Client: The target is an N-acetyltransferase from Vibrio.

Target sequence: MILETPRLLLRTWKPTDFDAFVQMNLTPEVMRFFPSTLTPMQSVESARRLSEELDKQGWGMWAVECKQTHQFVGMVGLQQRLAEDGILDTHFVEVVWRLQQAFWGQGLAPEAASAAITYAFAQLPFDTIYSLTALSNLPSQRVMQKIGMHNTEKDFQHPKLGADSPLSWHCLYKLTKSQWLSSRRS

Starting binder: DENEELFEVLYRIFVRMYPEKFEKLSPEQREKVRKEFRKKFLGYVSGGSLSDEALRDLFYFGENFEP

This is the structural model for those sequences.
Amino acid sequence: MILETPRLLLRTWKPTDFDAFVQMNLTPEVMRFFPSTLTPMQSVESARRLSEELDKQGWGMWAVECKQTHQFVGMVGLQQRLAEDGILDTHFVEVVWRLQQAFWGQGLAPEAASAAITYAFAQLPFDTIYSLTALSNLPSQRVMQKIGMHNTEKDFQHPKLGADSPLSWHCLYKLTKSQWLSSRRS
Amino acid sequence: DENEELFEVLYRIFVRMYPEKFEKLSPEQREKVRKEFRKKFLGYVSGGSLSDEALRDLFYFGENFEP
Repeated sequence: MILETPRLLLRTWKPTDFDAFVQMNLTPEVMRFFPSTLTPMQSVESARRLSEELDKQGWGMWAVECKQTHQFVGMVGLQQRLAEDGILDTHFVEVVWRLQQAFWGQGLAPEAASAAITYAFAQLPFDTIYSLTALSNLPSQRVMQKIGMHNTEKDFQHPKLGADSPLSWHCLYKLTKSQWLSSRRS
Repeated sequence: DENEELFEVLYRIFVRMYPEKFEKLSPEQREKVRKEFRKKFLGYVSGGSLSDEALRDLFYFGENFEP
């Protein structure tokens, strides 16, 4: 499944995307709100799994391509989370983005994430989409706000981080299908 | 072919993981390493897909080669 925006293609992964994804995940600024950067091996493992899942089910974590330059911009999409993960008491769908630093500050994350949300509410049986990040990740919170998501005010400590981690506390944003439909009337 | 593209990309990543070792290799030694990496890659791909364990084994091959 391919999604198209004015400037972007959200598409299936190509082998050449793996190298760009490795370089992106080695970049400290891109990964500053995660416990560490990823090794090249961790990134290749991740890209392979994401590509395979996307190919099998037709939706998931898309490779994002700039239409004008054909460059790999990053990864944007939808990730199913399990109740067993300890974040919510139910399974839920999270919208996720990670872009190469060169593509920041151009409105590309909101553009791609909005396309993923539109696909999800139009084509998938989800009534609510979530996003979460460390409290200190203000840039991602601004993206969440730009795409119409609302802060639940239910901050939580991430179950996979130590309580003493400076990244432990996370915010949780959500957008319901009914809120999304209402915002389109204007 | 997609397998050939994937091999080339993975080998490029592999080489970049071990810059000091590769700098010390002769052209003949580099070709031998490339052939061994390809052999491992093809062995794993012929079994269907690359598992996480297969990728780890493939990339950790670099810890074990000597000039």

Consultant: All structures and binding outcomes here are computed predictions, not measurements.

Client: What does V9T/S49G/L50K do? Binder V9 rests against target P15 and T16, S49 grazes target E52, and L50 makes a backbone hydrogen bond to target R48.

Consultant: Computed binding goes up, making this variant the template, the design that substitutions build on until another beats it. T9 meets target P15 and D19, while K50 keeps the hydrogen bond and adds a salt bridge to target E52. Both may suit these partly acidic surroundings, though neither is isolated.

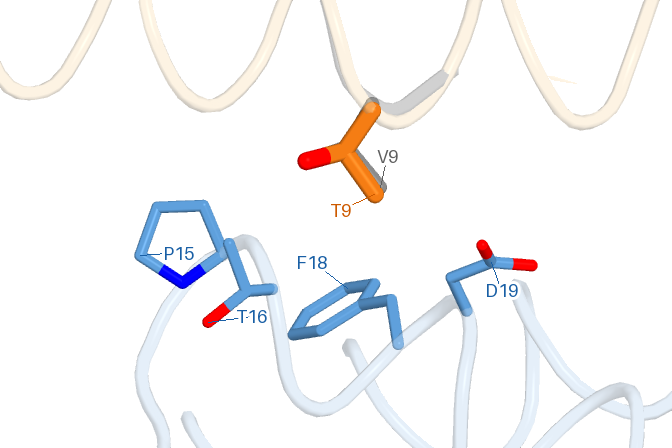
V9T is shown beside target P15, T16 and D19, with the old side chain gray, the new orange and target residues blue. Dashes in these pictures mark polar contacts in a single prediction; some don't hold up in repeat predictions, and the text doesn't count them.

Client: And E2A/E5R/R12K/L55A? Binder E2 and E5 lie by target P15, R12 pairs with target D19, and L55 sits against target V44 and E45.

Consultant: Computed binding goes down sharply, and the binder has no reliable placement. Shrinking L55 may remove important hydrophobic packing.

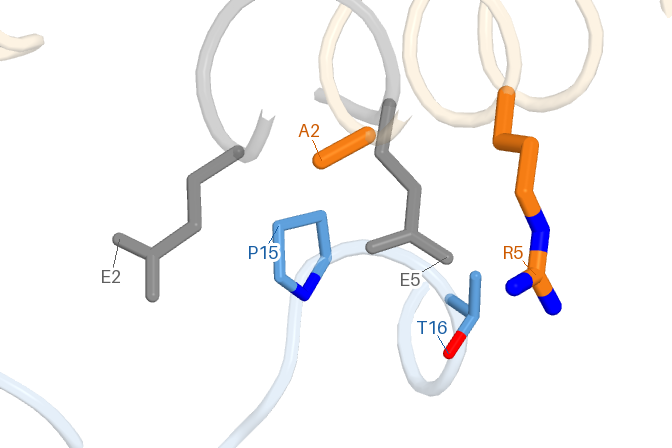
E5R and E2A appear with target P15 and T16.

Client: What about E2R/R12K/Y60N? Binder E2 brushes target P15, R12 pairs with target D19, and Y60 leans on target M41.

Consultant: Computed binding goes up, and all three substitutions join the template. R2 settles against target P15, K12 keeps the salt bridge and adds packing there, and N60 hardly reaches target M41. Closer contact along the binder's first helix may explain the gain.

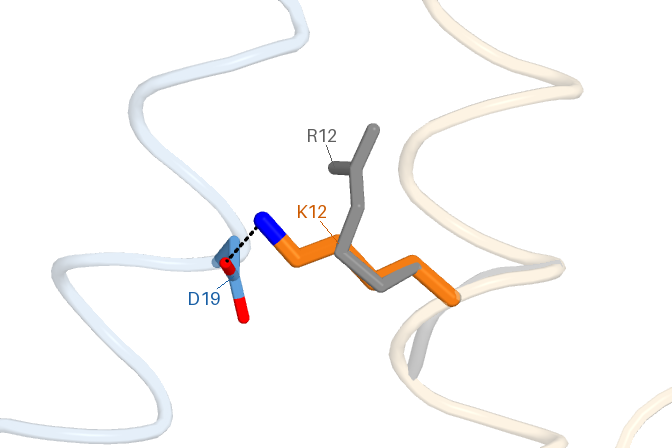
R12K is shown with target D19.

Client: How does R16K/K50Q/F59Y fare? Binder R16 and K50 pair with target D19 and E52 respectively, and F59 contacts target V44.

Consultant: It sends computed binding far down. K16 keeps its salt bridge, Q50 cannot form one, and Y59 only skims target V44. The added hydroxyl may suit that hydrophobic spot poorly.

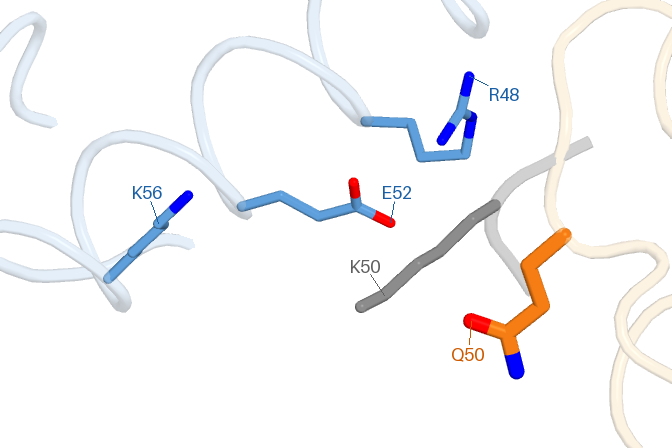
K50Q appears with target R48, E52 and K56.

Client: And T9L/Y44F/F59L? Binder T9 touches target P15 and D19, Y44 grazes target R48, and F59 meets target V44.

Consultant: Computed binding goes down steeply, leaving no dependable complex. Leucine could be too bulky at binder position 9, or a poor replacement for the ring at 59.

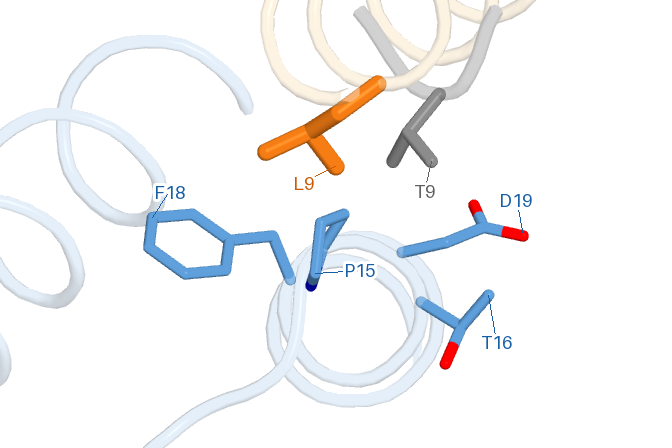
T9L is drawn among target P15, T16, F18 and D19.

Client: What of V45I/K50L/E66K? Of these binder residues, only K50 has steady partners, target R48 and E52.

Consultant: Computed binding is essentially unchanged, so the template stays. L50 keeps the backbone hydrogen bond but loses the salt bridge, while F59 gains contact with target M41. That bridge seems dispensable, or its loss is offset.

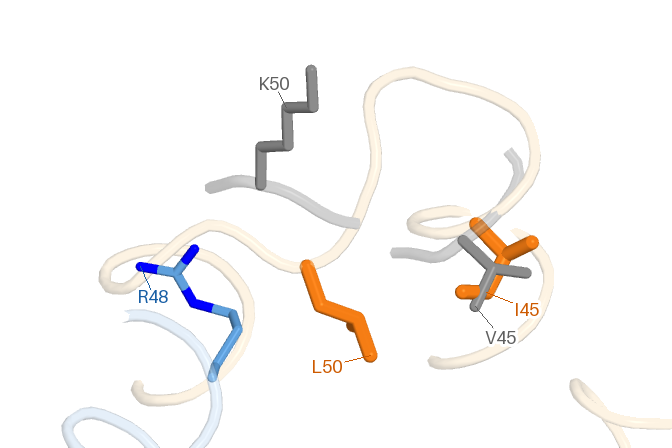
K50L and V45I appear with target R48, the old binder overlaid on the new pose.

Client: And R2K/M17K/L55V? Binder R2 touches target P15, M17 target P40, and L55 target V44 and E45.

Consultant: There is a large drop in computed binding, with no trustworthy arrangement. Charge at binder position 17 or a shorter side chain at 55 may spoil nonpolar packing.

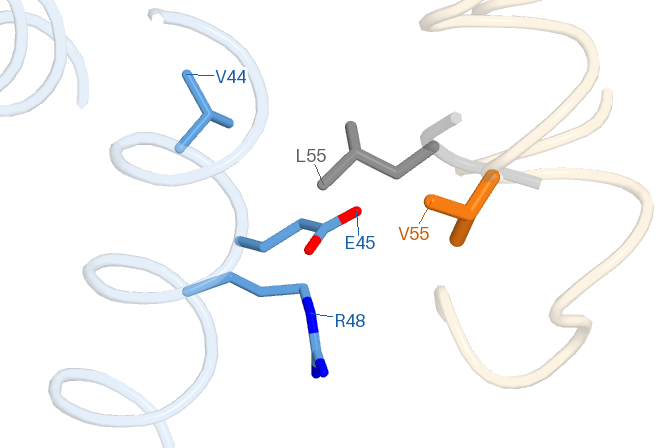
L55V is overlaid on the template's pose beside target V44, E45 and R48.

Client: What happens with L6I/D52N/R56H/F59W? Binder L6 contacts target P15 and F59 target V44; D52 pairs with target R48 and R49, and R56 with target E45.

Consultant: Computed binding goes down heavily, and the binder's position is uncertain. Removing both charges probably costs their salt bridges, and tryptophan may crowd the interface.

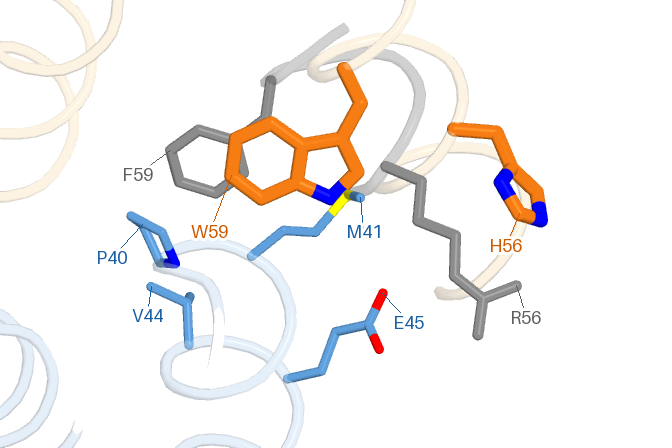
F59W and R56H are overlaid on the template's pose near target M41, V44 and E45.

Client: And R2F/L6A/Y44W? Binder R2 and L6 rest on target P15, while Y44 brushes target R48.

Consultant: Computed binding goes down. F2 finds no steady partner, A6 still reaches target P15, and W44 lies against target R48. Thinner packing around the proline may outweigh that gain.

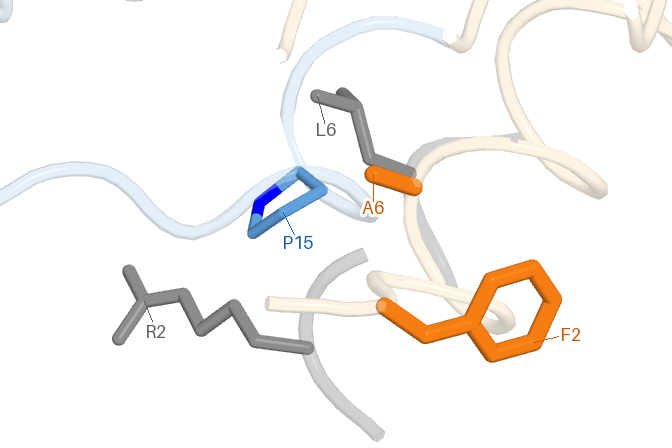
R2F and L6A appear with target P15, the old binder overlaid on the new pose.

Client: How about E5W/I13S/L55M/R56P? Binder E5 touches target P15, I13 meets target D19 and V22, and L55 and R56 together cover target M41, V44 and E45.

Consultant: This variant takes computed binding far down, without a convincing docked structure. Proline likely disturbs the binder's fourth helix, and serine offers little hydrophobic surface.

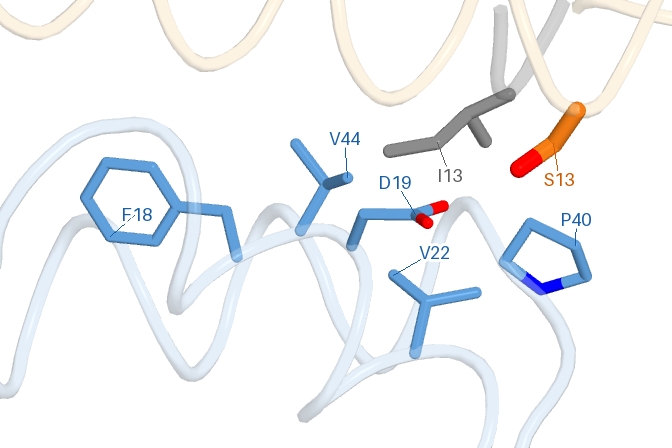
I13S is shown near target D19, V22 and P40.

Client: And E5F/L6F/L55K? Binder E5 and L6 contact target P15, and L55 target V44 and E45.

Consultant: Computed binding falls steeply, and no placement is reliable. Burying lysine against valine may be costly, though the new rings could also clash.

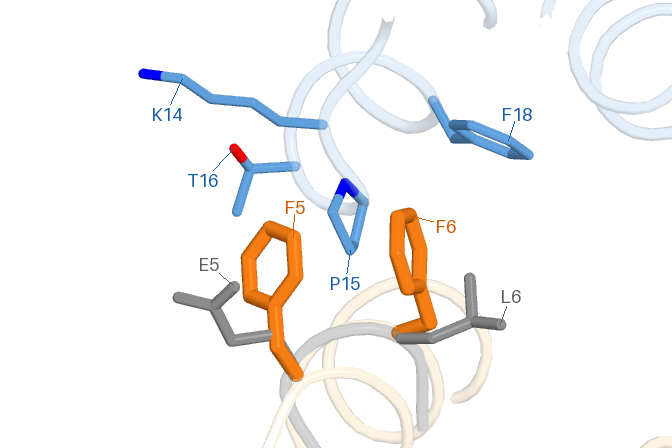
L6F and E5F are overlaid on the template's pose by target P15 and F18.

Client: What does L25A/R30I/K40R/A54L do? None of these binder residues steadily touches the target.

Consultant: Computed binding goes up, and this becomes the template. The new residues make no steady target contacts either, so contacts do not explain it; they might support the binder's fold.

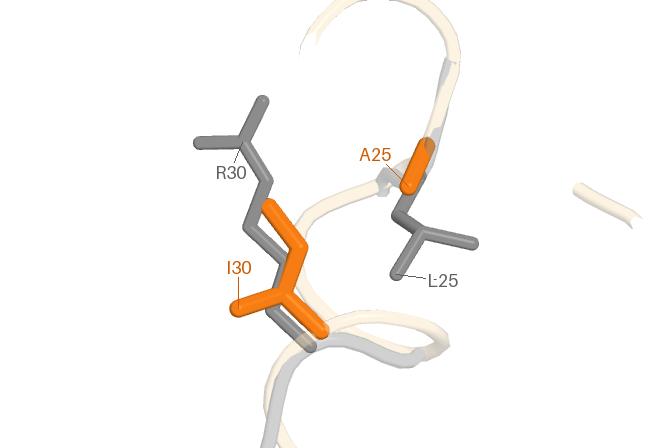
L25A and R30I are shown with no target residue close enough to draw.

Client: And E5K/G49P/F59Y? Binder E5 meets target P15, G49 skims target R48, and F59 rests on target V44.

Consultant: Computed binding goes down a long way. K5 retains its contact, Y59 switches to target M41, and K50 loses target E52. Proline may distort the binder's loop, and tyrosine again seems to fit target V44 poorly.

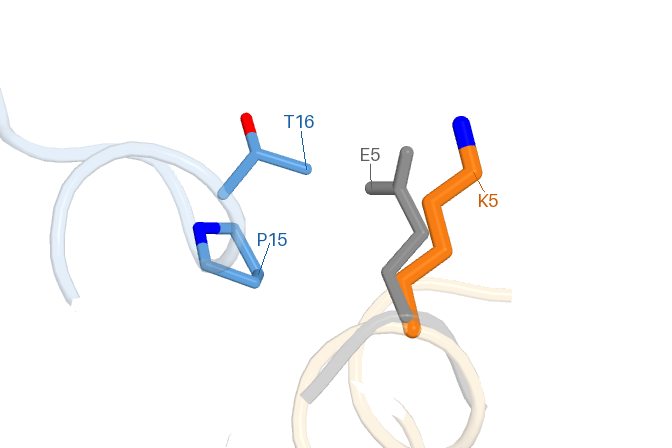
E5K appears beside target P15 and T16.

Client: What about L6T/Y44L/L55Y/R56L? Binder L6 touches target P15, Y44 grazes target R48, and L55 and R56 span target M41, V44 and E45.

Consultant: The fall in computed binding is large, with the complex left uncertain. Tyrosine may be oversized at binder position 55, and L56 cannot form a salt bridge.

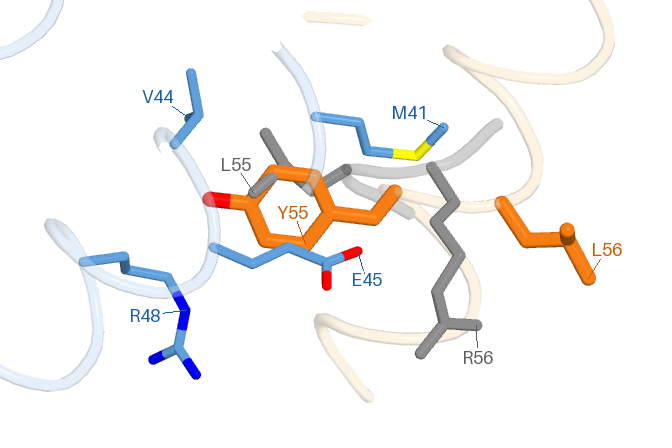
L55Y and R56L are overlaid on the template's pose near target M41, V44 and E45.

Client: And E5Y/I13Y/G49Y/K50S? Binder E5 contacts target P15, I13 target D19 and V22, and K50 target E52; G49 brushes target R48.

Consultant: Computed binding goes down sharply, and the binder shifts. Y5 hydrogen-bonds to the target P15 backbone and Y13 to target D19, but binder L6 and T9 leave the proline and S50 has no steady partner. Bulky rings may gain bonds at the expense of overall fit.

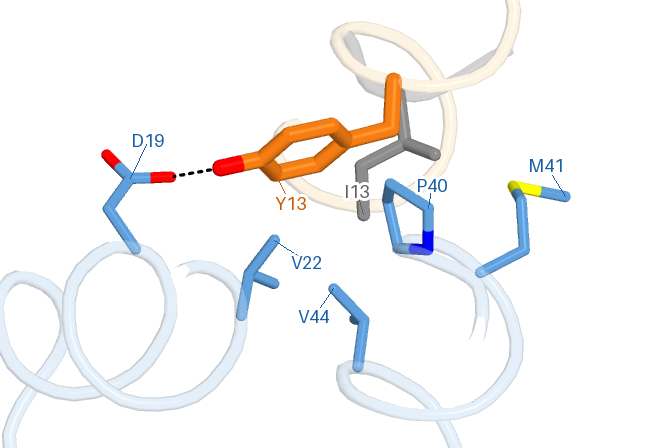
I13Y appears with target D19, V22 and P40, the old binder overlaid on the new pose.

Client: How does R2E/K50L/L55I/R56Y fare? Binder R2 touches target P15 and hydrogen-bonds to the target W13 backbone. K50 and R56 pair with target E52 and E45, and L55 meets target V44 and E45.

Consultant: Computed binding goes down. I55 preserves the packing and adds target R48, but E2 nearly lets go, and both salt bridges vanish. Losing the arginines' contacts is a plausible cause.

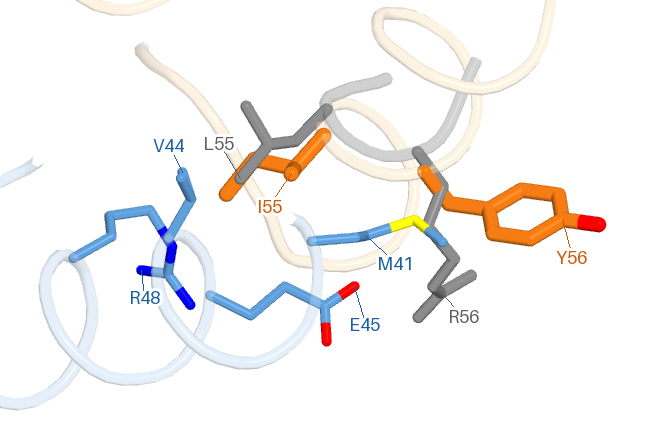
L55I and R56Y are shown with target M41, V44, E45 and R48.

Client: And R2E/T9V/D52S? Binder R2 contacts target W13 and P15, T9 target P15 and D19, and D52 target R48 and R49.

Consultant: Here computed binding declines. E2 only grazes target P15, V9 trades target D19 for T16, and S52 hydrogen-bonds to target E45, which loses its salt bridge with binder R56. The broken charge network probably contributes.

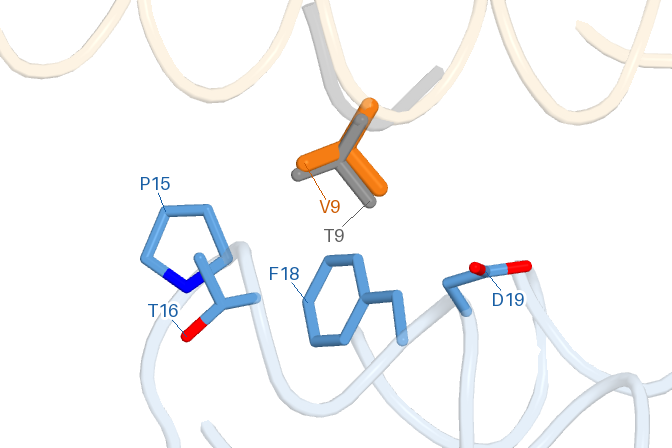
T9V appears among target P15, T16 and D19.

Client: What of R16E/M17R/D52E? Binder R16 pairs with target D19, M17 touches target P40, and D52 pairs with target R48 and R49.

Consultant: Computed binding goes far down, with no credible placement. E16 may repel target D19, although the other substitutions could share the blame.

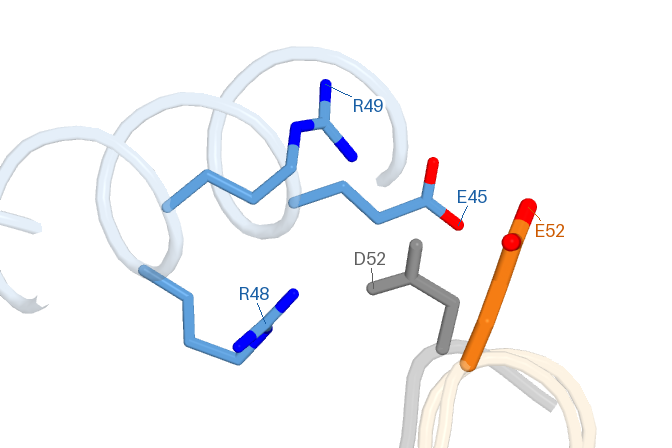
D52E is overlaid on the template's pose beside target E45, R48 and R49.

Client: Which design is best overall?

Consultant: The template combining V9T/S49G/L50K, E2R/R12K/Y60N and L25A/R30I/K40R/A54L. Its computed binding is far above the starting binder's, and its interface is confidently predicted.

Final sequence: DRNEELFETLYKIFVRMYPEKFEKASPEQIEKVRKEFRKRFLGYVSGGGKSDELLRDLFNFGENFEP

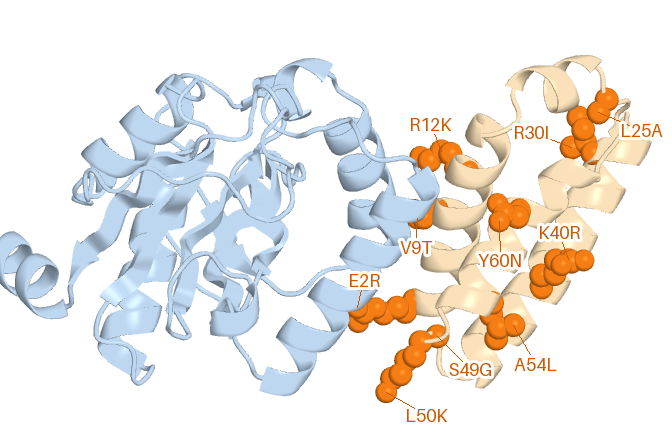
The final complex shows the target in pale blue, the binder in pale orange and side chains changed from the start as orange spheres.

Client: So what does this target want from a binder?

Consultant: The predictions favor two helices combining compact packing with matched charges. On the binder's first helix, they favor R2, E5, L6 and a small T9 around target P15, positive K12 and R16 beside target D19, and nonpolar L10, I13 and M17 against target V44, V22 and P40 respectively. On its fourth helix, they favor hydrophobic L55 and F59 over target V44, acidic D52 facing target R48 and R49, and basic R56 facing target E45. The salt bridge from binder K50 looks optional.

They disfavor replacing binder L55 or F59, removing the charges at 52 and 56, adding charge at 17, crowding the first helix with aromatic rings, and proline at 49 or 56. Because the substitutions come in groups, each single-position preference remains an inference.